The surface covered by the nanobody ran across strands, loops and helices of a DUF6894 family protein from Microvirga massiliensis. It combined aromatic and aliphatic side chains with a run of acidic loop residues. All structures and changes in binding described here were computed, not measured.

Target: MARYFFHLFGGPDVILDEDGIEIGDFEEARTEVKRTIGQLQCEDPAEASKWKGWNLEVVDRFGKVALSISLDEKPERLHSARPQL

Starting nanobody: QVQLVESGGGLVQAGGSLRLSCAASRRISTGSTMAWFRQAPGKEREFVAKILWSIGSTTYGDSVKGRFTISRDKGKNTVYLQMDSLKPEDTAVYYCAAGHWLLFMLGDLGGLYWGQGTQVTVSS

Computed backbone of the complex, before any changes:
Amino acid sequence: MARYFFHLFGGPDVILDEDGIEIGDFEEARTEVKRTIGQLQCEDPAEASKWKGWNLEVVDRFGKVALSISLDEKPERLHSARPQL
Amino acid sequence: QVQLVESGGGLVQAGGSLRLSCAASRRISTGSTMAWFRQAPGKEREFVAKILWSIGSTTYGDSVKGRFTISRDKGKNTVYLQMDSLKPEDTAVYYCAAGHWLLFMLGDLGGLYWGQGTQVTVSS
Repeated sequence: MARYFFHLFGGPDVILDEDGIEIGDFEEARTEVKRTIGQLQCEDPAEASKWKGWNLEVVDRFGKVALSISLDEKPERLHSARPQL
Repeated sequence: QVQLVESGGGLVQAGGSLRLSCAASRRISTGSTMAWFRQAPGKEREFVAKILWSIGSTTYGDSVKGRFTISRDKGKNTVYLQMDSLKPEDTAVYYCAAGHWLLFMLGDLGGLYWGQGTQVTVSS
């Protein structure tokens, strides 16, 4: 278990995560976050447009960046063939 | 660790308005989201509206868009739900919720803080 902080950066706006979240399996959490962001782009375009230009930066308690990902990056239909086959 | 107390519920005729309030017992952190949910008898709890505490960005459920407005007063640690053009199908217990913005994005409702709820009844 380690505490990670999920900061959002959107040009002039910044949402700093003051409390953070305890995470036991960061690789699993990273995968789930990426999947959720991708699903947002496909299933709720109106909500997704509110995040255009925003980035998520996940840091540990020492400030080391563990994940940096764009909230408006749509997964290509990469899906597409591989996971469904 | 945070307590949420809803108020402002009651009985109103169809077409009427109500304003709900939800006061938090402590300062709401900048990375938080506050939200309203509702549950009618025999139904699953339904998302109504949410607001990102820091920047005020709002999202609404489809059944309430254009009729309901969520807002917040950071100085009072309070979120509001202005409900206009009420319909009988809006009858429900309305719950206030708060938690880390990511919990809402992931749909992890079990990690949120919940209020006790306030009854809204819209008569025809």

Residues are numbered sequentially along each chain, without an antibody numbering scheme. Every swap was made in the nanobody, on the best design so far (the current lead).

The first trial, W101D, replaced a CDR3 tryptophan that packed against target F6, L8 and L56 and hydrogen-bonded to the F6 backbone. Predicted binding was sharply reduced, and no reliable pose emerged. A short, charged aspartate was probably a poor match for this hydrophobic patch.

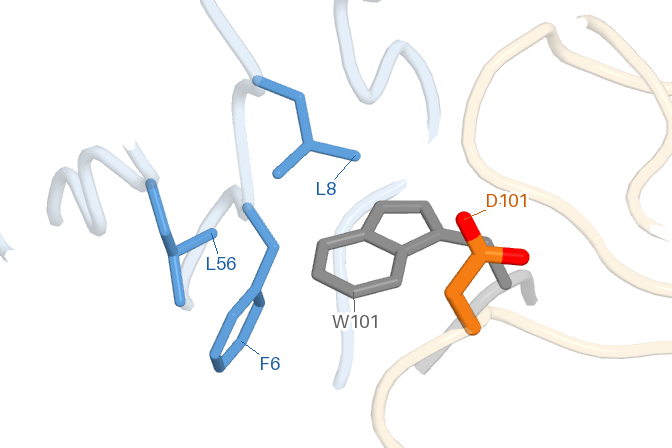
W101D beside target F6, L8 and L56, with the old side chain gray, the new one orange and target residues blue. The close-ups each come from a single predicted structure, whose polar contacts are dashed; the text follows the consensus of the predictions, so the two can differ.

The second trial combined G31L in CDR1 with T58N in CDR2. G31 had made a backbone-to-backbone hydrogen bond with target L16, and the T58 backbone had bonded to target K50. The pair ranked far worse. With no dependable model of the complex, this trial could not separate their effects.

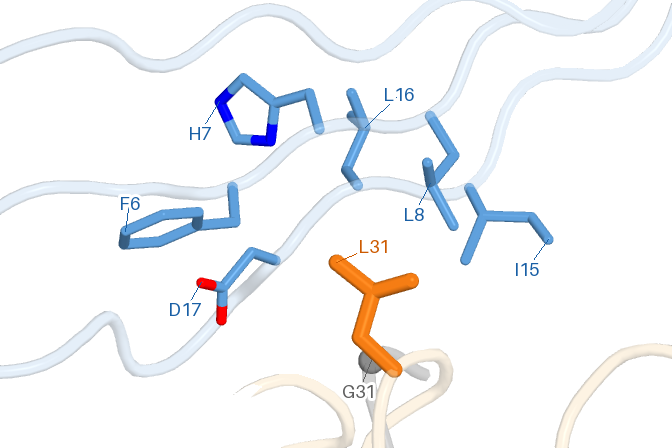
G31L near target I15, L16 and D17.

L52F enlarged a CDR2 leucine that rested on target W51. This design underperformed badly in silico. The phenylalanine reached target L8 and I15 as well as W51, and binder I55 also met W51, but binder T30 stopped packing on target E18 and W101 lost its bond to the F6 backbone. The ring may have gained its contacts by displacing the other loops.

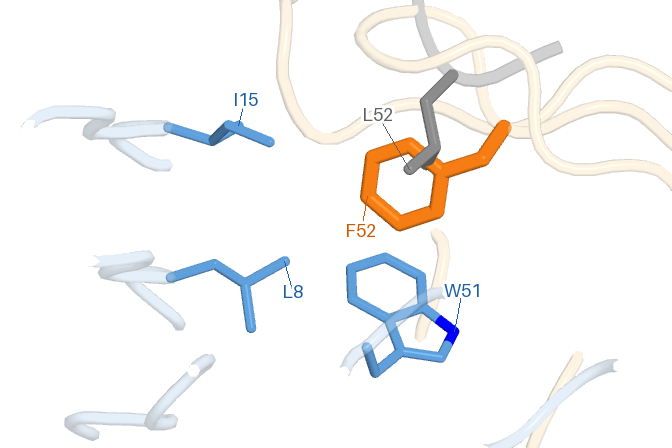
L52F with target L8, I15 and W51.

G31L was then tried alone, at the glycine bonded to the target's L16 backbone. It was predicted to bind far more weakly and had no trustworthy pose, so this swap could by itself account for the second trial. Close backbone pairing probably left little room for a side chain.

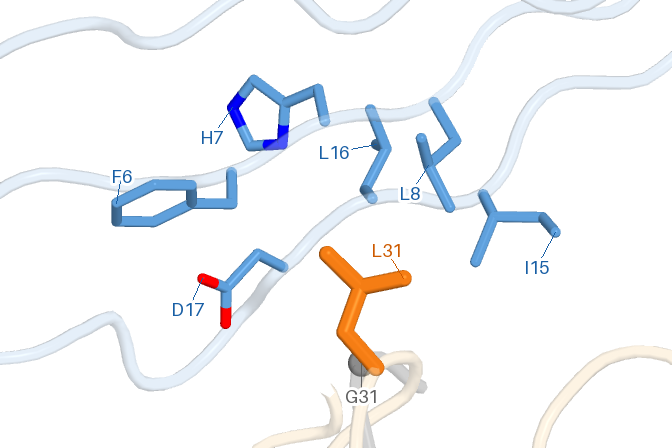
G31L among target F6, I15, L16 and D17.

H100I and W101V altered CDR3 together. H100 had packed on target F6, D17 and I21 and hydrogen-bonded to D17, while W101 covered F6, L8 and L56. The variant ranked much worse and could not be placed with confidence. Both replacements lacked rings and side-chain hydrogen-bond donors, though the cost of each was unresolved.

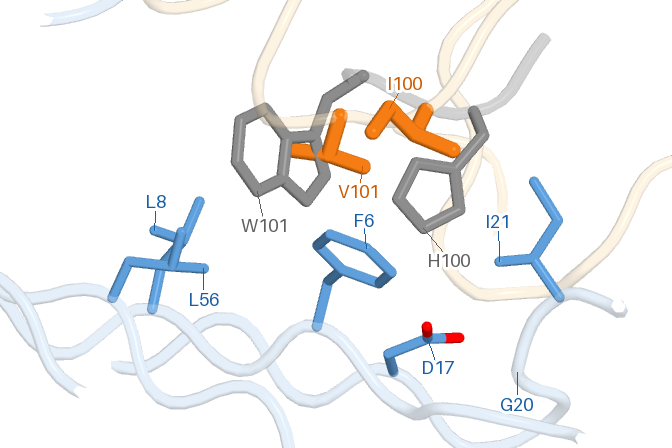
H100I and W101V with target F6, L8, D17, I21 and L56.

The next trial paired R27Y, at a CDR1 arginine salt-bridged to target E18, with K50P, at a CDR2 lysine that only grazed target E47. Predicted binding fell steeply, leaving no credible pose. Either the lost charge pair or a proline distorting the strand at the base of CDR2 could have been responsible.

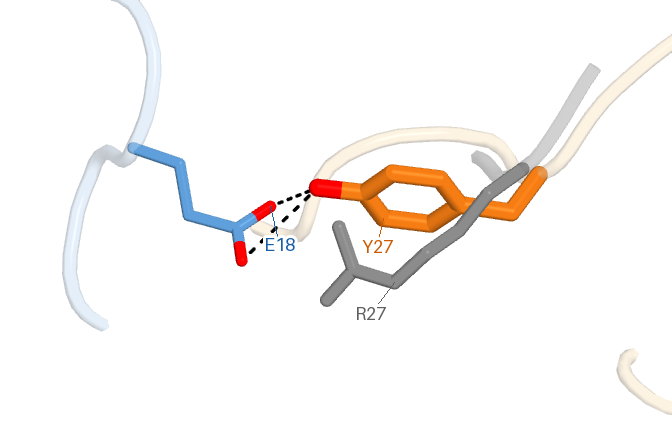
R27Y beside target E18.

R27S and G31T changed the residues that held target E18 by a salt bridge and L16 by a backbone bond. Together they underperformed by a wide margin in silico, and the binding mode was uncertain. Crowding at position 31 would fit the G31L result, but the missing arginine might also have mattered.

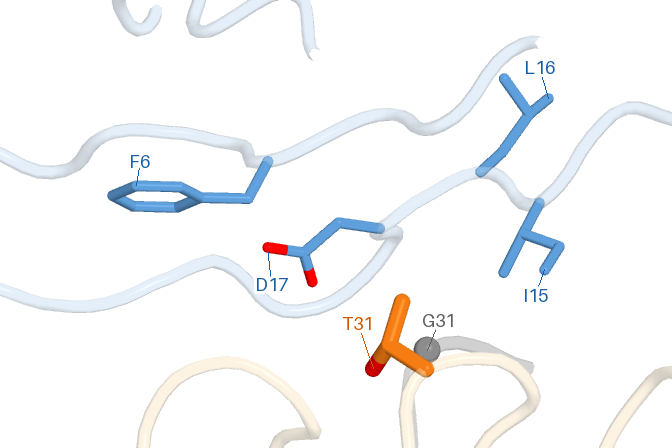
G31T near target F6, I15, L16 and D17.

S29T and L106F were tested together. In CDR1, S29 had packed on target E18 and hydrogen-bonded to D19; in CDR3, L106 lay against the helical residues E32 and T36. The design ranked far worse. T29 kept the serine's contacts and added packing on D19, while F106 traded E32 for V33. These modest changes did not explain so large a drop.

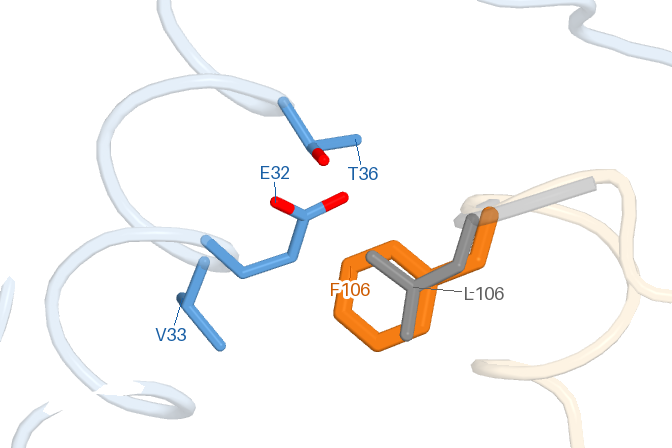
L106F with target E32, V33 and T36.

T30L replaced a CDR1 threonine that hydrogen-bonded to the target's L16 backbone, packed on E18 and bonded to E18 through its own backbone. Much weaker binding was predicted, without a convincing pose. A larger, nonpolar side chain probably fitted poorly against this acidic loop.

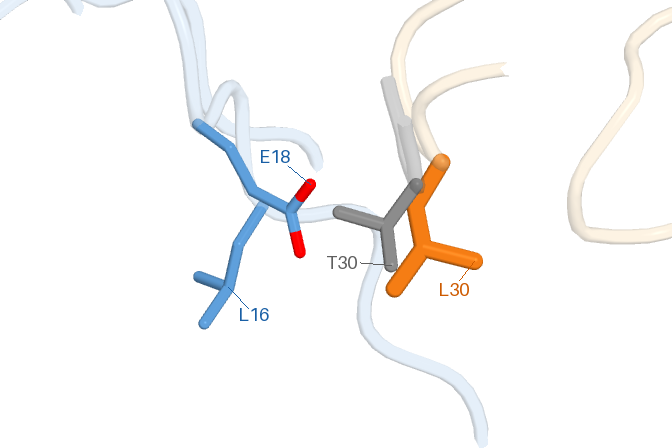
T30L beside target L16 and E18.

Another trial joined T59W, at a CDR2 threonine hydrogen-bonded to target E47, with L106H, at the leucine on E32 and T36. Predicted binding was greatly reduced. W59 packed on target E47, K50 and W51 but lacked the hydrogen bond, and H106 bonded to E32 but left T36. Binder S29 also lost its bond to target D19, suggesting that the added packing had not offset losses across the interface.

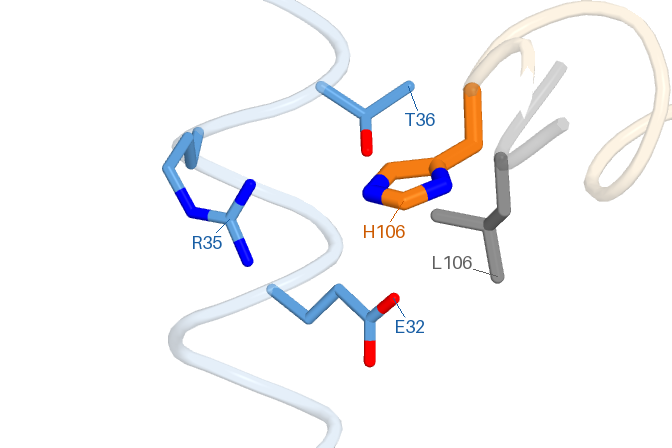
L106H with target E32, R35 and T36.

K50S shortened the binder lysine that brushed target E47. Predicted binding was essentially unchanged, and the swap was not kept. The serine made no stable contact with the target, so the lysine had apparently contributed little in this design.

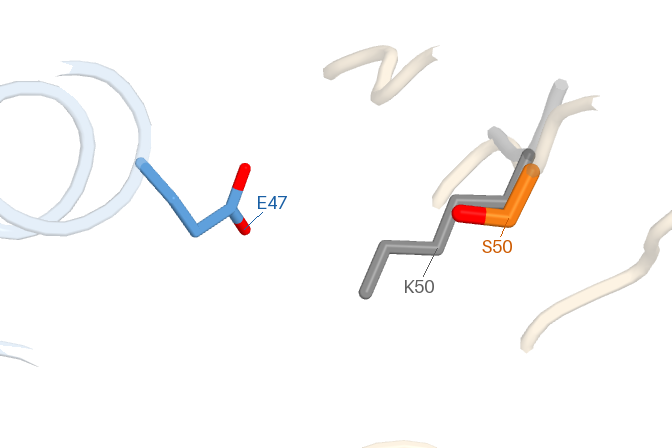
K50S near target E47.

S54Y put a large ring in place of a CDR2 serine that packed on target I15. It ranked far below the current lead, with no well-defined pose. Space beside that target strand may have been too limited for tyrosine.

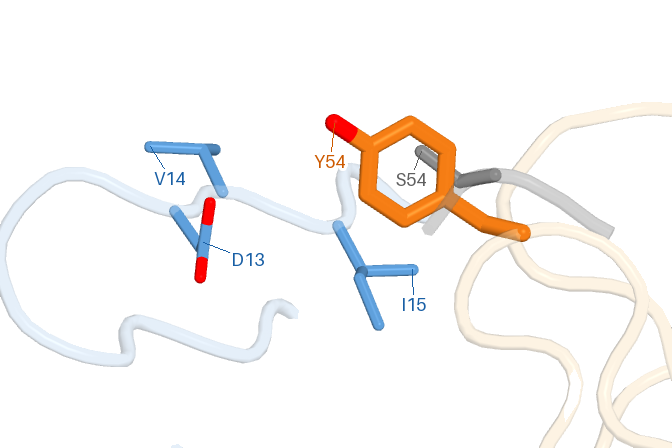
S54Y alongside target D13, V14 and I15.

W101F offered a smaller aromatic residue in place of the tryptophan on target F6, L8 and L56. The variant was predicted to bind much more weakly, and its placement was unreliable. Aromatic character alone seemed insufficient: the patch probably needed the breadth of the indole, and perhaps its NH donor.

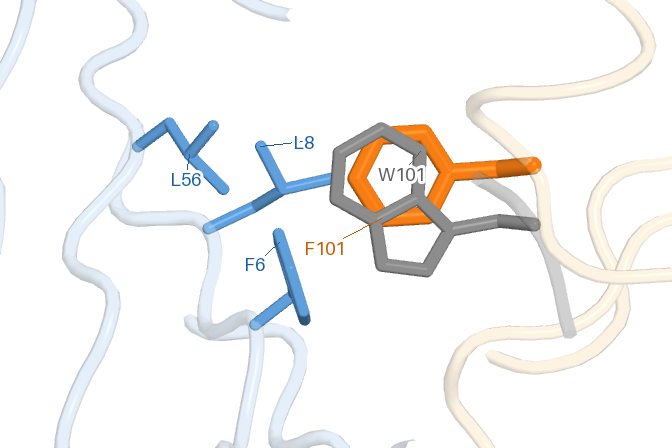
W101F with target F6, L8 and L56.

T59I and L106I replaced the threonine bonded to target E47 and the leucine packed on E32 and T36. The combination underperformed heavily in silico and yielded no dependable pose. Like tryptophan, isoleucine lacked the hydroxyl of T59, but both trials had also changed position 106, so the cause stayed open.

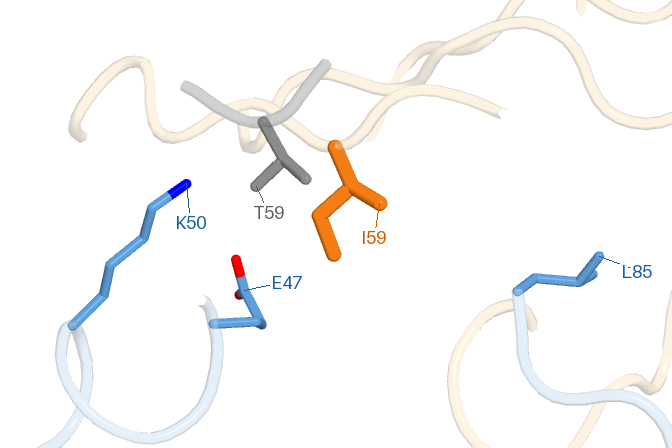
T59I near target E47 and K50.

T30D and L106R introduced charges at the threonine bonded to target L16 and E18 and at the leucine on E32 and T36. Predicted binding was improved, and this design became the current lead. D30 kept its packing and backbone bond with E18 but lost the L16 bond and brought like charges close together, while R106 packed on T36. These contacts did not explain the gain. Arginine may have suited the vicinity of acidic E32, but neither swap was tested alone.

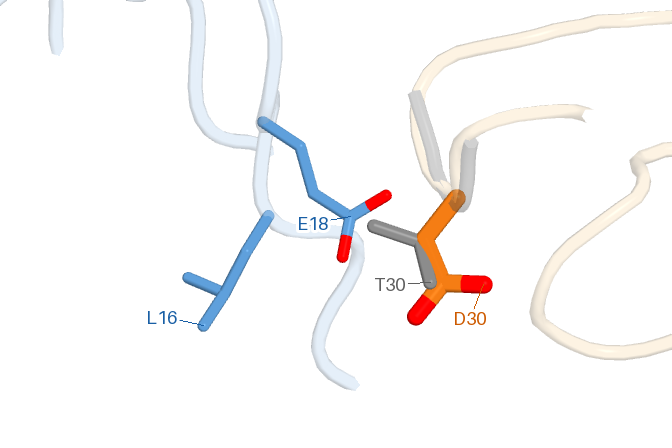
T30D beside target L16 and E18.

On this new background, D30M replaced the aspartate that packed against, and bonded through its backbone to, the similarly charged target E18. The design ranked much worse and had no reliable pose. Removing the apparent repulsion did not help; as with leucine, a larger nonpolar residue seemed ill suited to this position.

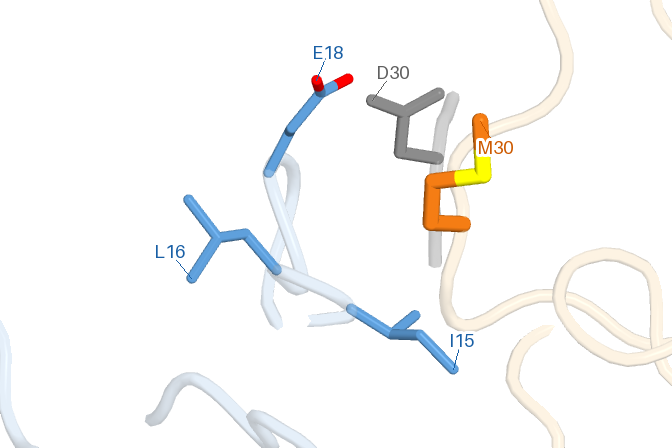
D30M near target I15, L16 and E18.

T58R lengthened the CDR2 residue whose backbone bonded to target K50. Predicted binding dropped markedly. The bond survived, so the contacts offered no explanation, although a positive charge near the target's lysine may have been unfavorable.

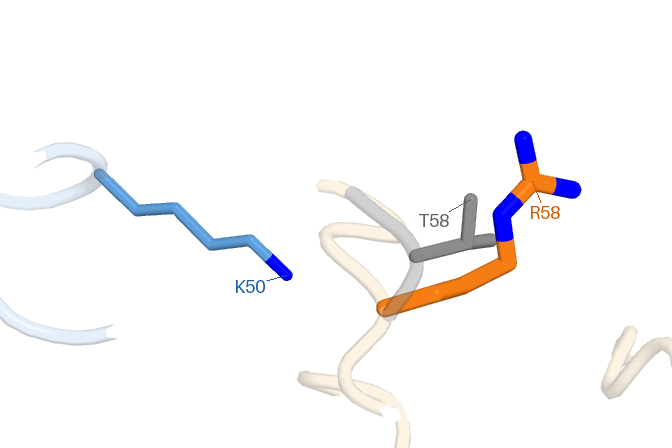
T58R beside target K50.

L102F enlarged a CDR3 leucine that, in the current lead, touched only target F6. The variant outperformed that lead in silico and was kept. F102 packed on target F6, I21, E32, V33 and T36, and binder H100 gained contact with G20. Filling the space between strand and helix probably outweighed the loss of the hydrogen bonds from binder D30 to E18 and from W101 to F6.

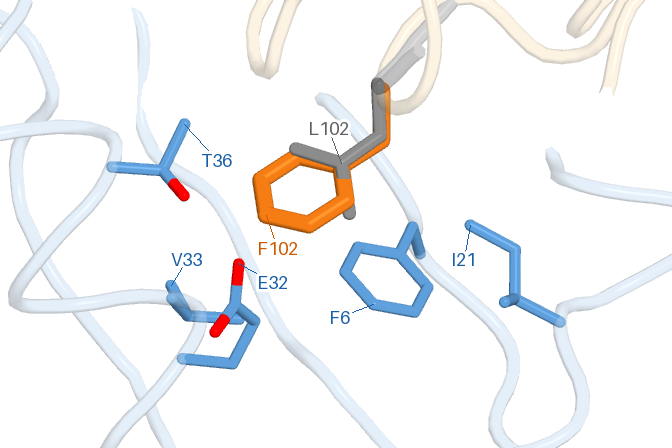
L102F among target F6, I21, E32, V33 and T36.

The best design overall carried T30D, L102F and L106R and ranked far better than the starting nanobody. Its confidently modelled interface also showed salt bridges from binder R106 to target E32 and from binder K50 to target E47.

Final nanobody: QVQLVESGGGLVQAGGSLRLSCAASRRISDGSTMAWFRQAPGKEREFVAKILWSIGSTTYGDSVKGRFTISRDKGKNTVYLQMDSLKPEDTAVYYCAAGHWFLFMRGDLGGLYWGQGTQVTVSS

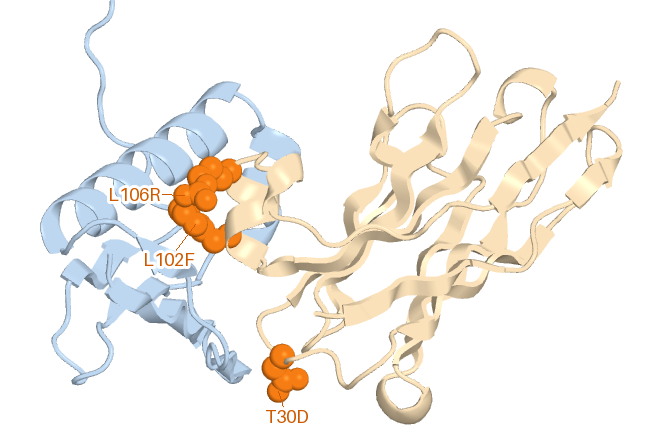
The final complex, with the target pale blue, the nanobody pale orange and side chains that differ from the start as orange spheres.

For this target, the predictions favored an aromatic CDR3 core: tryptophan at 101 over target F6, L8 and L56, and phenylalanine at 102 reaching from F6 to the helix. Along the target's L16–D19 loop, they favored glycine at binder position 31 and a short polar residue at 30. In CDR2, leucine at 52 and serine at 54 were preferred to aromatic rings, and threonine at 58 to arginine. The best model also paired binder R27, H100, T59 and R106 with target E18, D17, E47 and E32, respectively, consistent with a preference for basic or hydrogen-bonding partners for these acids, although none of these positions was varied alone. The changes to avoid, by prediction, were shrinking W101, placing larger nonpolar residues at 30 or 31, and adding bulk in CDR2, where extra contacts did not translate into a better design.